Designing a binder for a putative pterin-4-alpha-carbinolamine dehydratase

A binder at this site faces mixed chemistry: hydrophobic side chains lie among acidic ones, and a helix runs beside a strand with backbone groups open to hydrogen bonding. Covering nonpolar surface helps only if the polar groups nearby still find partners. The target is a bacterial protein, a putative pterin-4-alpha-carbinolamine dehydratase, and the binder is a 90-residue miniprotein. Every structure and every change in binding described here is computed, not measured.

Target sequence: MTQLLTKTEIQEQAKVLSGWTVEESKLHITRTFKDFIQAIEFVNKLVEPAESAGHHPDIKISYNKVKITLTTHDAGGLTQADFDVAQTISQIK

Starting binder: MELSEEELERRIEEYYERALELAREAEDSELRRVIYKSAEILLEGAKRRNLRIALELFEVFLEEARAIVRNGESEKDLTISFSWRRRRRR

Modelled complex:
Amino acid sequence: MTQLLTKTEIQEQAKVLSGWTVEESKLHITRTFKDFIQAIEFVNKLVEPAESAGHHPDIKISYNKVKITLTTHDAGGLTQADFDVAQTISQIK
Amino acid sequence: MELSEEELERRIEEYYERALELAREAEDSELRRVIYKSAEILLEGAKRRNLRIALELFEVFLEEARAIVRNGESEKDLTISFSWRRRRRR
């Protein structure tokens, strides 16, 4: 069973994770691209890392903006898996 | 329901052909270009890994692109909401 992170653990990990925010037990980032083609290209790059990690974000594309949301539904909040995937996503251009 | 790799590949090619049909139906030239390019990107990604989740992304794109074309909207109105989890829920 995957364990929820404590409030302190979340705050500590969020400090070193640039551009992400914690809200309502979820981890969010919004990336802005030139157009929809660049946005969908970025989302397409997320598929393999998310599948390899066995942990998939929620994605919303609004034309040239991609909002990525991570949470662990089975645990009811944030776990280490959310932060590990967020770090991986931050490395994708 | 689980699909075999062969069935997944067939679905990927079917989705690509549907995207080409939608692009031809789009009245706006920029929307046509965006649908063509997006379909190429999604096809390449899905074929390289033959991943079920890549097929689901392609399916959502087709649903949204069809709505945009049907309503006479532009590429700037494209919105995709995509959730893929170990257990899928709608």
């Amino acid at each position: 069973m995957t364990q929820l992170l404590t409030k302190t653990e979340i705050q500590e990990q969020a400090k070193v994770l640039s551009g992400w925010t914690v809200e309502e037990s979820k981890l969010h980032i919004t990336r802005t691209f030139k157009d929809f083609i660049q946005a969908i290209e970025f989302v397409n790059k997320l598929v393999e890392p998310a599948e390899s990690a066995g942990h998939h974000p929620d994605i919303k594309i609004s034309y040239n903006k991609v909002k990525i949301t991570l949470t662990t539904h089975d645990a009811g909040g944030l776990t280490q898996a959310d932060f590990d995937v967020a770090q991986t996503i931050s490395q994708i251009k | 329901m689980e699909l075999s790799e062969e069935e997944l590949e067939r679905r990927i090619e079917e989705y690509y052909e549907r995207a080409l049909e939608l692009a031809r139906e789009a009245e706006d030239s920029e929307l046509r270009r965006v649908i063509y390019k997006s379909a190429e990107i999604l096809l390449e990604g899905a074929k390289r890994r033959n991943l079920r989740i890549a097929l689901e992304l392609f399916e959502v794109f087709l649903e949204e692109a069809r709505a945009i074309v049907r309503n006479g909207e532009s590429e700037k109105d494209l919105t995709i909401s995509f959730s893929w989890r170990r257990r899928r829920r709608r």

Each trial alters the incumbent, the best design so far. Substitutions are always in the binder, and the residues they touch belong to the target.

Trial 1. Problem: Lys37 rests on target Ile37, Ser83 hydrogen-bonds to target Asp58, and Arg90 has no steady partner. What do Lys37→Arg, Ser83→Asn and Arg90→Gln do? Solution: The design ranks about level, and the incumbent stays. Arg37 adds a salt bridge to target Glu41, but Asn83 merely packs against Asp58, and binder Arg85 loses its salt bridge there. Gains and losses may cancel.

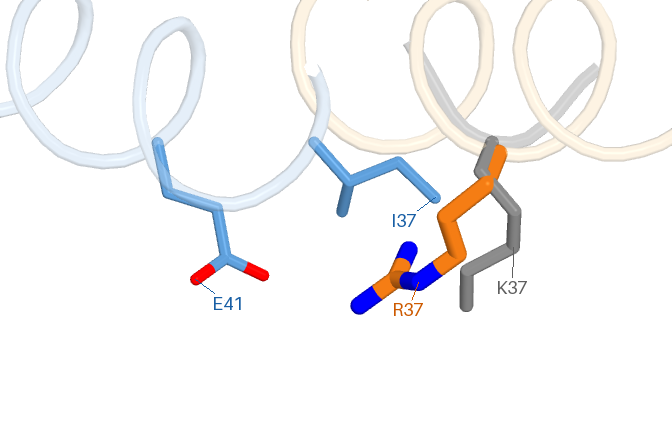
Lys37→Arg beside target Ile37 and Glu41, with the old side chain gray, the new one orange and target residues blue. Here and below, any dashes link polar atoms that lie close in one sampled model; the description keeps to bonds found in a majority of the models.

Trial 2. Problem: Ile41 packs against target Glu41 and Asn44, while Leu78 touches target Phe36 and pairs its backbone with Tyr63. How do Ile41→Asn and Leu78→Tyr fare? Solution: They rank far lower and are dropped. No reliable pose emerges, so contacts cannot explain the result, though both changes put polar groups where hydrocarbon packed.

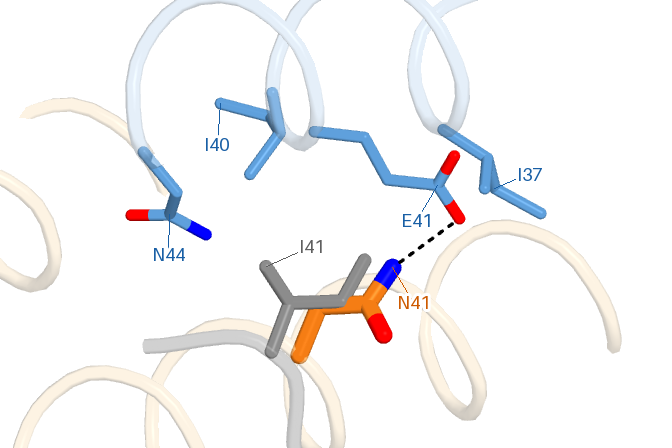
Ile41→Asn with target Ile37, Ile40, Glu41 and Asn44.

Trial 3. Problem: Ile41 lies on the target helix, Phe61 on target Phe36 and Lys76 on target Tyr63. What follows from Ile41→His, Phe61→Met and Lys76→Phe? Solution: The modelled interaction gets much weaker, and the binder cannot be placed with confidence. A second polar replacement hints that position 41 prefers hydrocarbon, but neither was tested alone.

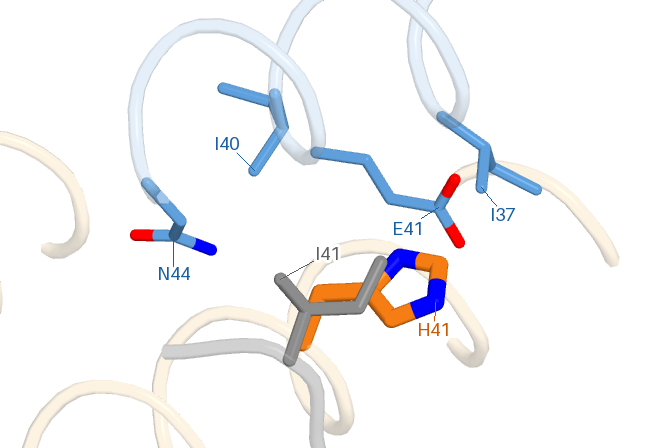
Ile41→His with target Ile37, Ile40, Glu41 and Asn44.

Trial 4. Problem: Ser38 grazes target Phe36 and Ile40, Phe61 packs on Phe36, and Phe82 shares a backbone hydrogen bond with target Ile59. What of Ser38→Asp, Phe61→Met and Phe82→Tyr? Solution: The set is computed to be highly unfavorable, and its pose is uncertain. A carboxylate beside hydrophobic residues could be costly, although any of the three may be responsible.

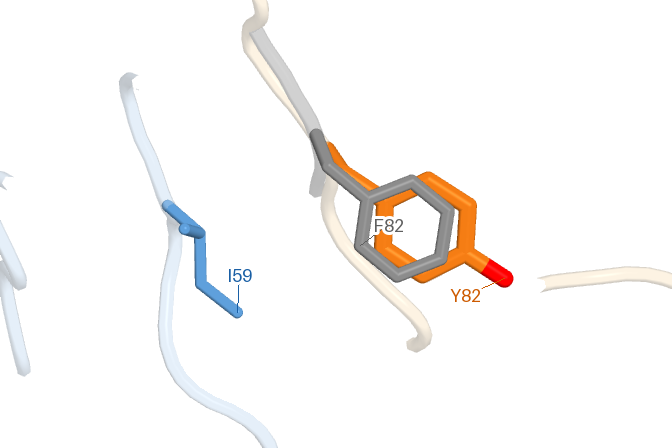
Phe82→Tyr beside target Ile59.

Trial 5. Problem: Thr79 brushes the target strand, and Ile80 packs on target Phe36 and Ile61, pairing with the latter's backbone. How do Thr79→Glu and Ile80→Gln compare? Solution: They rank far lower. The binder shifts, Glu79 meets target Tyr63, and Gln80 holds no steady contact. Losing a hydrophobic anchor at position 80 plausibly unsettles the strand pairing.

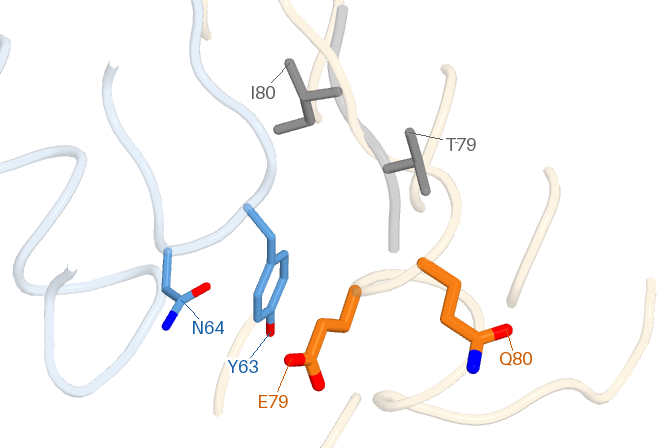
Ile80→Gln and Thr79→Glu near target Tyr63 and Asn64, with the two binders superposed.

Trial 6. Problem: Leu51 touches target Glu51, and Phe82 bonds to the backbone of target Ile59. What happens with Leu51→Asn and Phe82→Ser? Solution: The modelled interaction weakens sharply. Asn51 barely reaches the target, Ser82 loses the backbone bond, and binder Trp84 no longer packs on Ile59. A large side chain at 82 may help seat this segment.

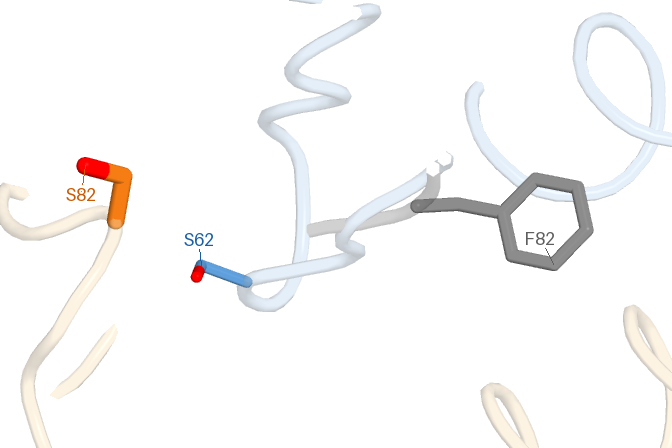
Phe82→Ser near target Ser62, with the two binders superposed.

Trial 7. Problem: Gly45 scarcely touches target Asn44, and Asn50 has no steady partner. What do Gly45→Leu and Asn50→Tyr do? Solution: The modelled interaction gets stronger, and this becomes the incumbent. Leu45 packs on target Asn44 and Val47, and Tyr50 on Val47, Glu48 and Glu51. Binder Ile53 also reaches Val47. Covering that valine probably outweighs the losses elsewhere, including binder Arg85's salt bridge, though the two substitutions' shares are unknown.

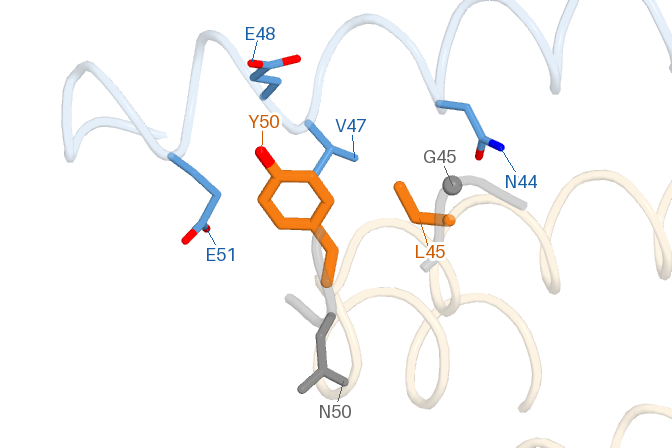
Asn50→Tyr and Gly45→Leu with target Asn44, Val47, Glu48 and Glu51.

Trial 8. Problem: Phe82 pairs with target Ile59, and Trp84 lies against target Val47, His56, Pro57 and Ile59. How do Phe82→Glu and Trp84→Phe fare? Solution: The design ranks far below the incumbent, with no trustworthy pose. A charge near hydrophobic surface and a smaller ring at 84 are both plausible causes.

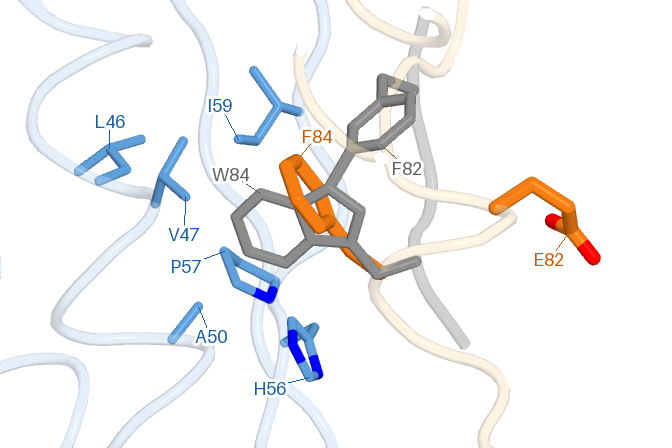
Trp84→Phe and Phe82→Glu with target Val47, His56, Pro57 and Ile59.

Trial 9. Problem: Ser38 sits just within reach of target Phe36 and Ile40, and Phe82 bonds to target Ile59. What comes of Ser38→Phe and Phe82→Arg? Solution: The pair is computed to be strongly unfavorable. Phe38 packs on both hydrophobic residues and Arg82 keeps the backbone bond, but binder Val34 and Ile41 lose contacts. The new ring may displace its helix, or arginine may suit position 82 poorly.

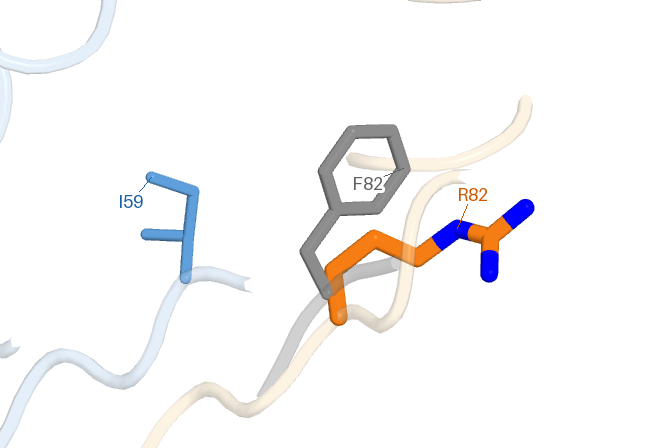
Phe82→Arg beside target Ile59.

Trial 10. Problem: Tyr50 covers target Val47, Glu48 and Glu51, Glu75 skims target Tyr63, and Phe82 pairs with target Ile59. What do Tyr50→Leu, Glu75→Pro and Phe82→Ile do? Solution: The modelled interaction gets much weaker. Leu50 misses Glu51 and binder Ile41 loses its backbone hydrogen bond to target Asn44, while Pro75 and Ile82 touch what their predecessors did. These modest changes do not fully explain the drop.

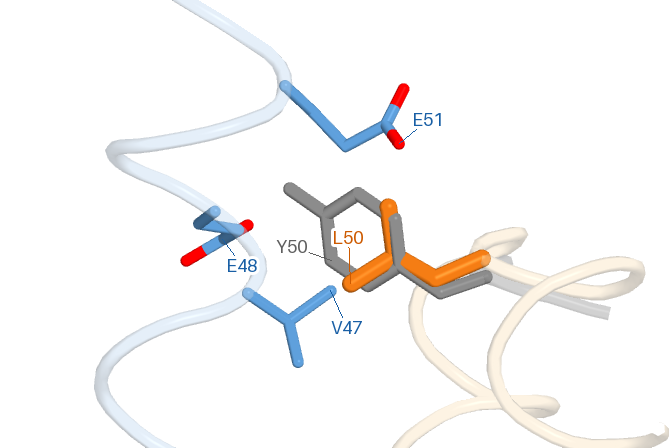
Tyr50→Leu with target Val47, Glu48 and Glu51.

Trial 11. Problem: Lys37 packs on target Ile37, and Leu42 on target Ile40. What is the effect of Lys37→Arg and Leu42→Ile? Solution: The design ranks higher and takes over as incumbent. Both retain their packing, and Arg37 adds a salt bridge to target Glu41. That bridge also formed in trial 1 without a net gain, so either the other substitutions there masked its benefit or the fit of Ile42 matters here.

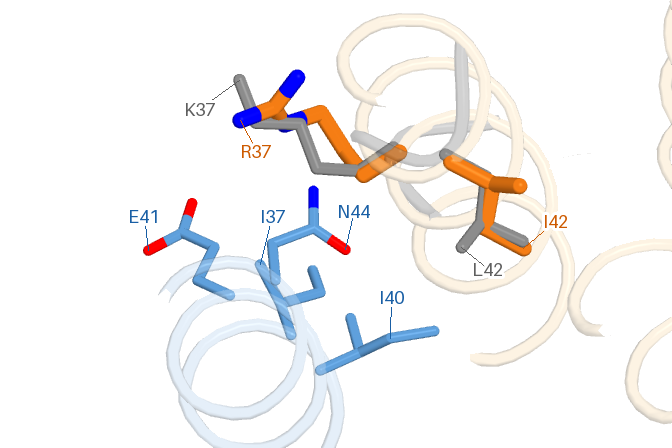
Lys37→Arg and Leu42→Ile with target Ile37, Ile40, Glu41 and Asn44.

Trial 12. Problem: Ile80 packs on target Phe36 and Ile61, and Phe82 bonds to target Ile59. How do Ile80→Lys and Phe82→Tyr fare? Solution: They rank far lower, and the model finds no dependable placement. Lysine would bring a charge into a hydrophobic contact, a likely penalty, though Tyr82 may contribute.

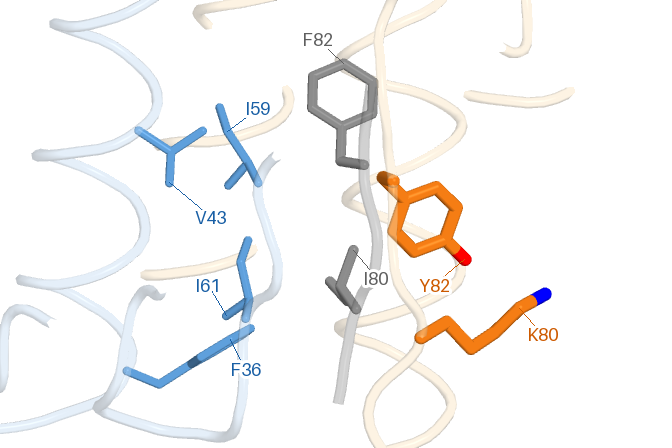
Phe82→Tyr and Ile80→Lys with target Phe36, Val43, Ile59 and Ile61.

Trial 13. Problem: Ile53 touches target Val47 and Glu51, and Phe82 pairs with target Ile59. Arg85 packs on target His73 and, in this incumbent, again forms a salt bridge with Asp58. What follows from Ile53→Ala, Phe82→Trp and Arg85→Ala? Solution: The set is computed to be favorable and becomes the incumbent. Trp82 keeps the backbone bond and adds packing on target Val43 and Ile59. Ala85 nestles against target Pro57, its backbone hydrogen-bonding to Pro57 and Asp58, while Ala53 retains Val47. A broader ring and a closer backbone approach may together repay the lost salt bridge.

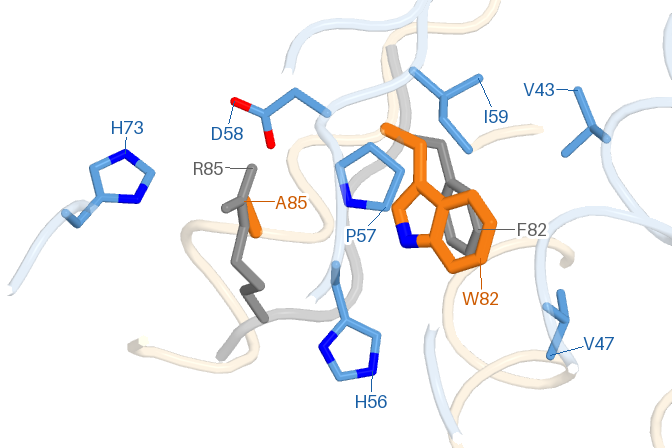
Phe82→Trp and Arg85→Ala with target Val43, Pro57, Asp58, Ile59 and His73.

Trial 14. Problem: Leu78 and Ile80 pack on target Phe36 and pair with the target strand, while Ala85 sits against target Pro57 and Asp58. What do Leu78→Ile, Ile80→Leu and Ala85→Leu do? Solution: The modelled interaction becomes far weaker, with no convincing pose. All three remain hydrophobic, which suggests that branching or size matters at one or more of these positions.

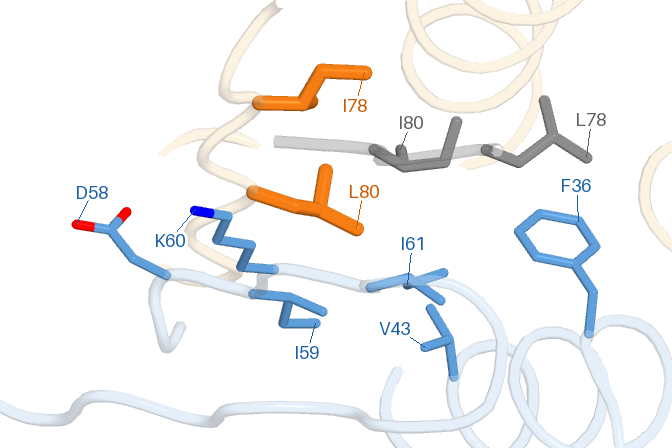
Ile80→Leu and Leu78→Ile, overlaid on the incumbent's pose, with target Phe36, Val43, Ile59 and Ile61.

Trial 15. Problem: Glu44 lightly touches target Asn44, and Tyr50 lies across target Val47, Glu48 and Glu51. How do Glu44→Leu and Tyr50→Phe compare? Solution: They rank lower and are set aside. Both keep the same neighbors, although binder Ile41 loses a contact with target Ile37. The contacts offer little explanation; the tyrosine hydroxyl may suit the acidic surroundings, or Leu44 may leave hydrocarbon exposed.

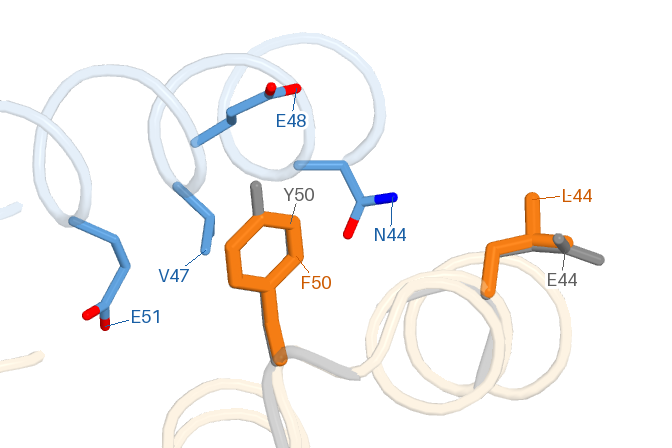
Tyr50→Phe and Glu44→Leu with target Asn44, Val47, Glu48 and Glu51.

Trial 16. Problem: Ile41 now packs on target Ile37, Ile40, Glu41 and Asn44, and Phe61 on target Phe36. What happens with Ile41→Arg and Phe61→Trp? Solution: The pair is computed to be very unfavorable, and the pose is unresolved. Arginine could in principle pair with Glu41, but like asparagine and histidine it probably fits the neighboring isoleucines poorly. Trp61 could also be at fault.

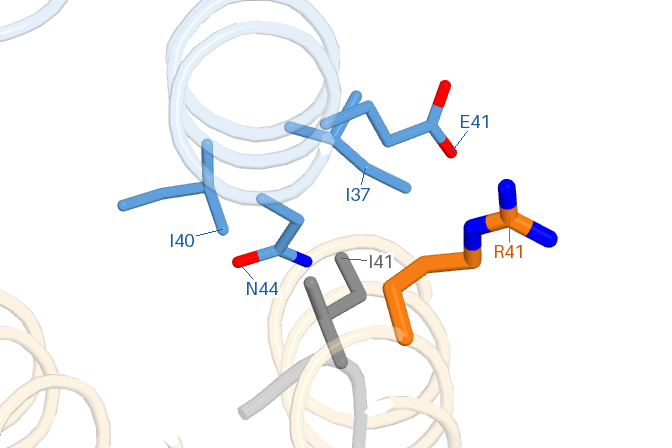
Ile41→Arg with target Ile37, Ile40, Glu41 and Asn44.

Trial 17. Problem: Arg48 has no steady partner, Leu78 packs on target Phe36, and Thr79 grazes target Lys60, Ile61 and Ser62. What of Arg48→Tyr, Leu78→Trp and Thr79→Val? Solution: The design falls far down the ranking and has no reliable pose. Together with the tyrosine and isoleucine variants, this suggests that position 78 may need leucine's particular shape, though it never changed alone.

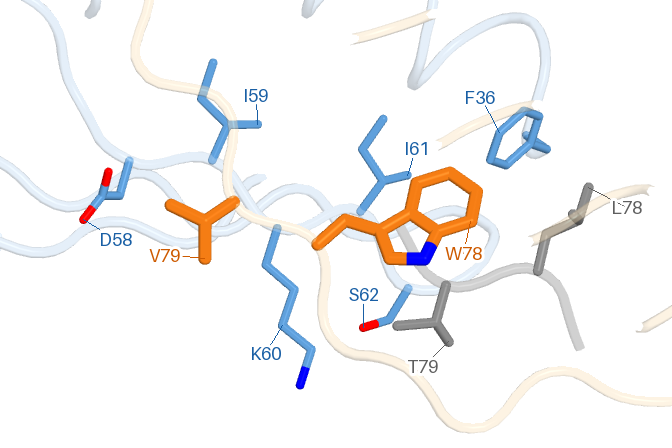
Leu78→Trp and Thr79→Val, overlaid on the incumbent's pose, with target Phe36, Lys60, Ile61 and Ser62.

Trial 18. Problem: Lys76 lies against target Tyr63, and Thr79 only skirts the target strand. How do Lys76→Tyr and Thr79→Trp fare? Solution: The modelled interaction gets much weaker. The placement is too uncertain for contacts to show why, but large rings here might disturb the approach to the strand.

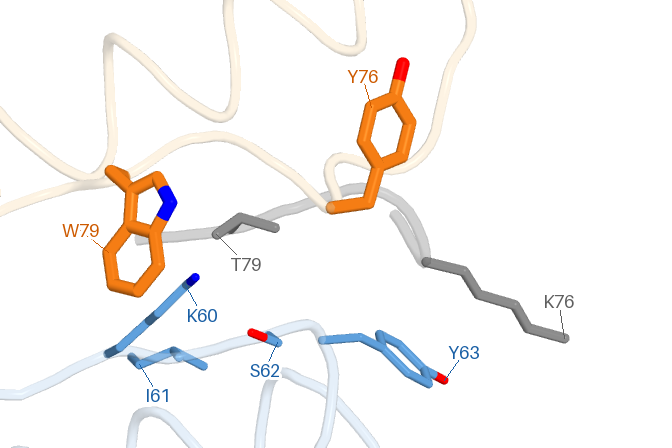
Thr79→Trp and Lys76→Tyr, overlaid on the incumbent's pose, with target Lys60, Ile61, Ser62 and Tyr63.

Trial 19. Problem: Lys76 packs on target Tyr63, and the backbone of Ala85 bonds to target Pro57 and Asp58. What do Lys76→Asp and Ala85→Leu do? Solution: They rank lower, and the incumbent stays. Asp76 hardly reaches Tyr63, Leu85 loses the backbone bonds, and binder Arg88 leaves target His56. Aspartate is probably too short to replace lysine's packing, and leucine may be too bulky for the close approach that alanine allows.

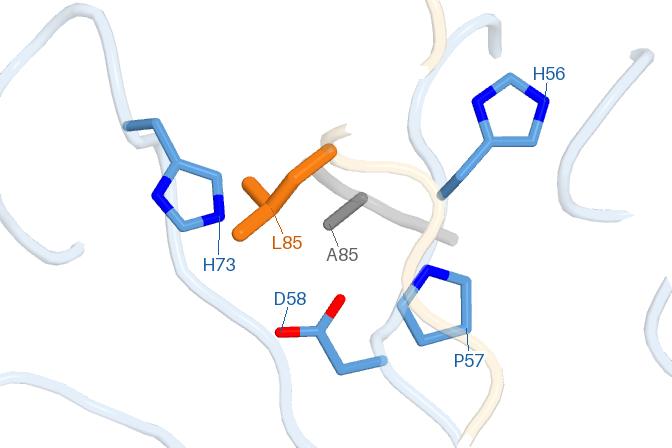
Ala85→Leu with target His56, Pro57, Asp58 and His73.

The best design is the one from trial 13, which carries Lys37→Arg, Leu42→Ile, Gly45→Leu, Asn50→Tyr, Ile53→Ala, Phe82→Trp and Arg85→Ala. It ranks far higher than the start, and its interface is predicted with confidence.

Final binder: MELSEEELERRIEEYYERALELAREAEDSELRRVIYRSAEIILELAKRRYLRAALELFEVFLEEARAIVRNGESEKDLTISWSWARRRRR

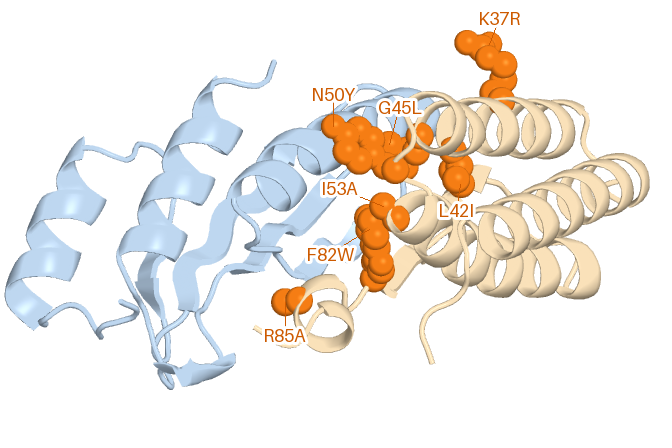
The whole final complex, with the target pale blue, the binder pale orange and side chains that differ from the start as orange spheres.

What does this target want from a binder? Along its helix, the predictions favor hydrophobic cover: binder Val34, Ile41, Ile42 and Phe61 over target Phe36, Ile37 and Ile40, and binder Leu45, Tyr50 and Ala53 around target Val47. Charged binder residues fit at the margins, with Lys76 on target Tyr63, Arg88 paired with target Glu51, and Arg37 on target Ile37, although its salt bridge to target Glu41 does not persist in the final model.

Along the target strand, the predictions favor backbone pairing supported by well-fitted side chains. Binder Leu78 and Ile80 pack on target Phe36, Trp82 covers target Val43 and Ile59, Trp84 spans target Val47, His56 and Pro57, and a small Ala85 brings the backbone close to target Pro57 and Asp58.

The predictions disfavor polar or charged replacements at binder positions 41, 80 and 82, changes of shape at 78, aromatic rings at 76, and leucine at 85. Because every trial combines substitutions, these preferences are inferred from groups of changes, and whether any of the designs really binds remains unknown.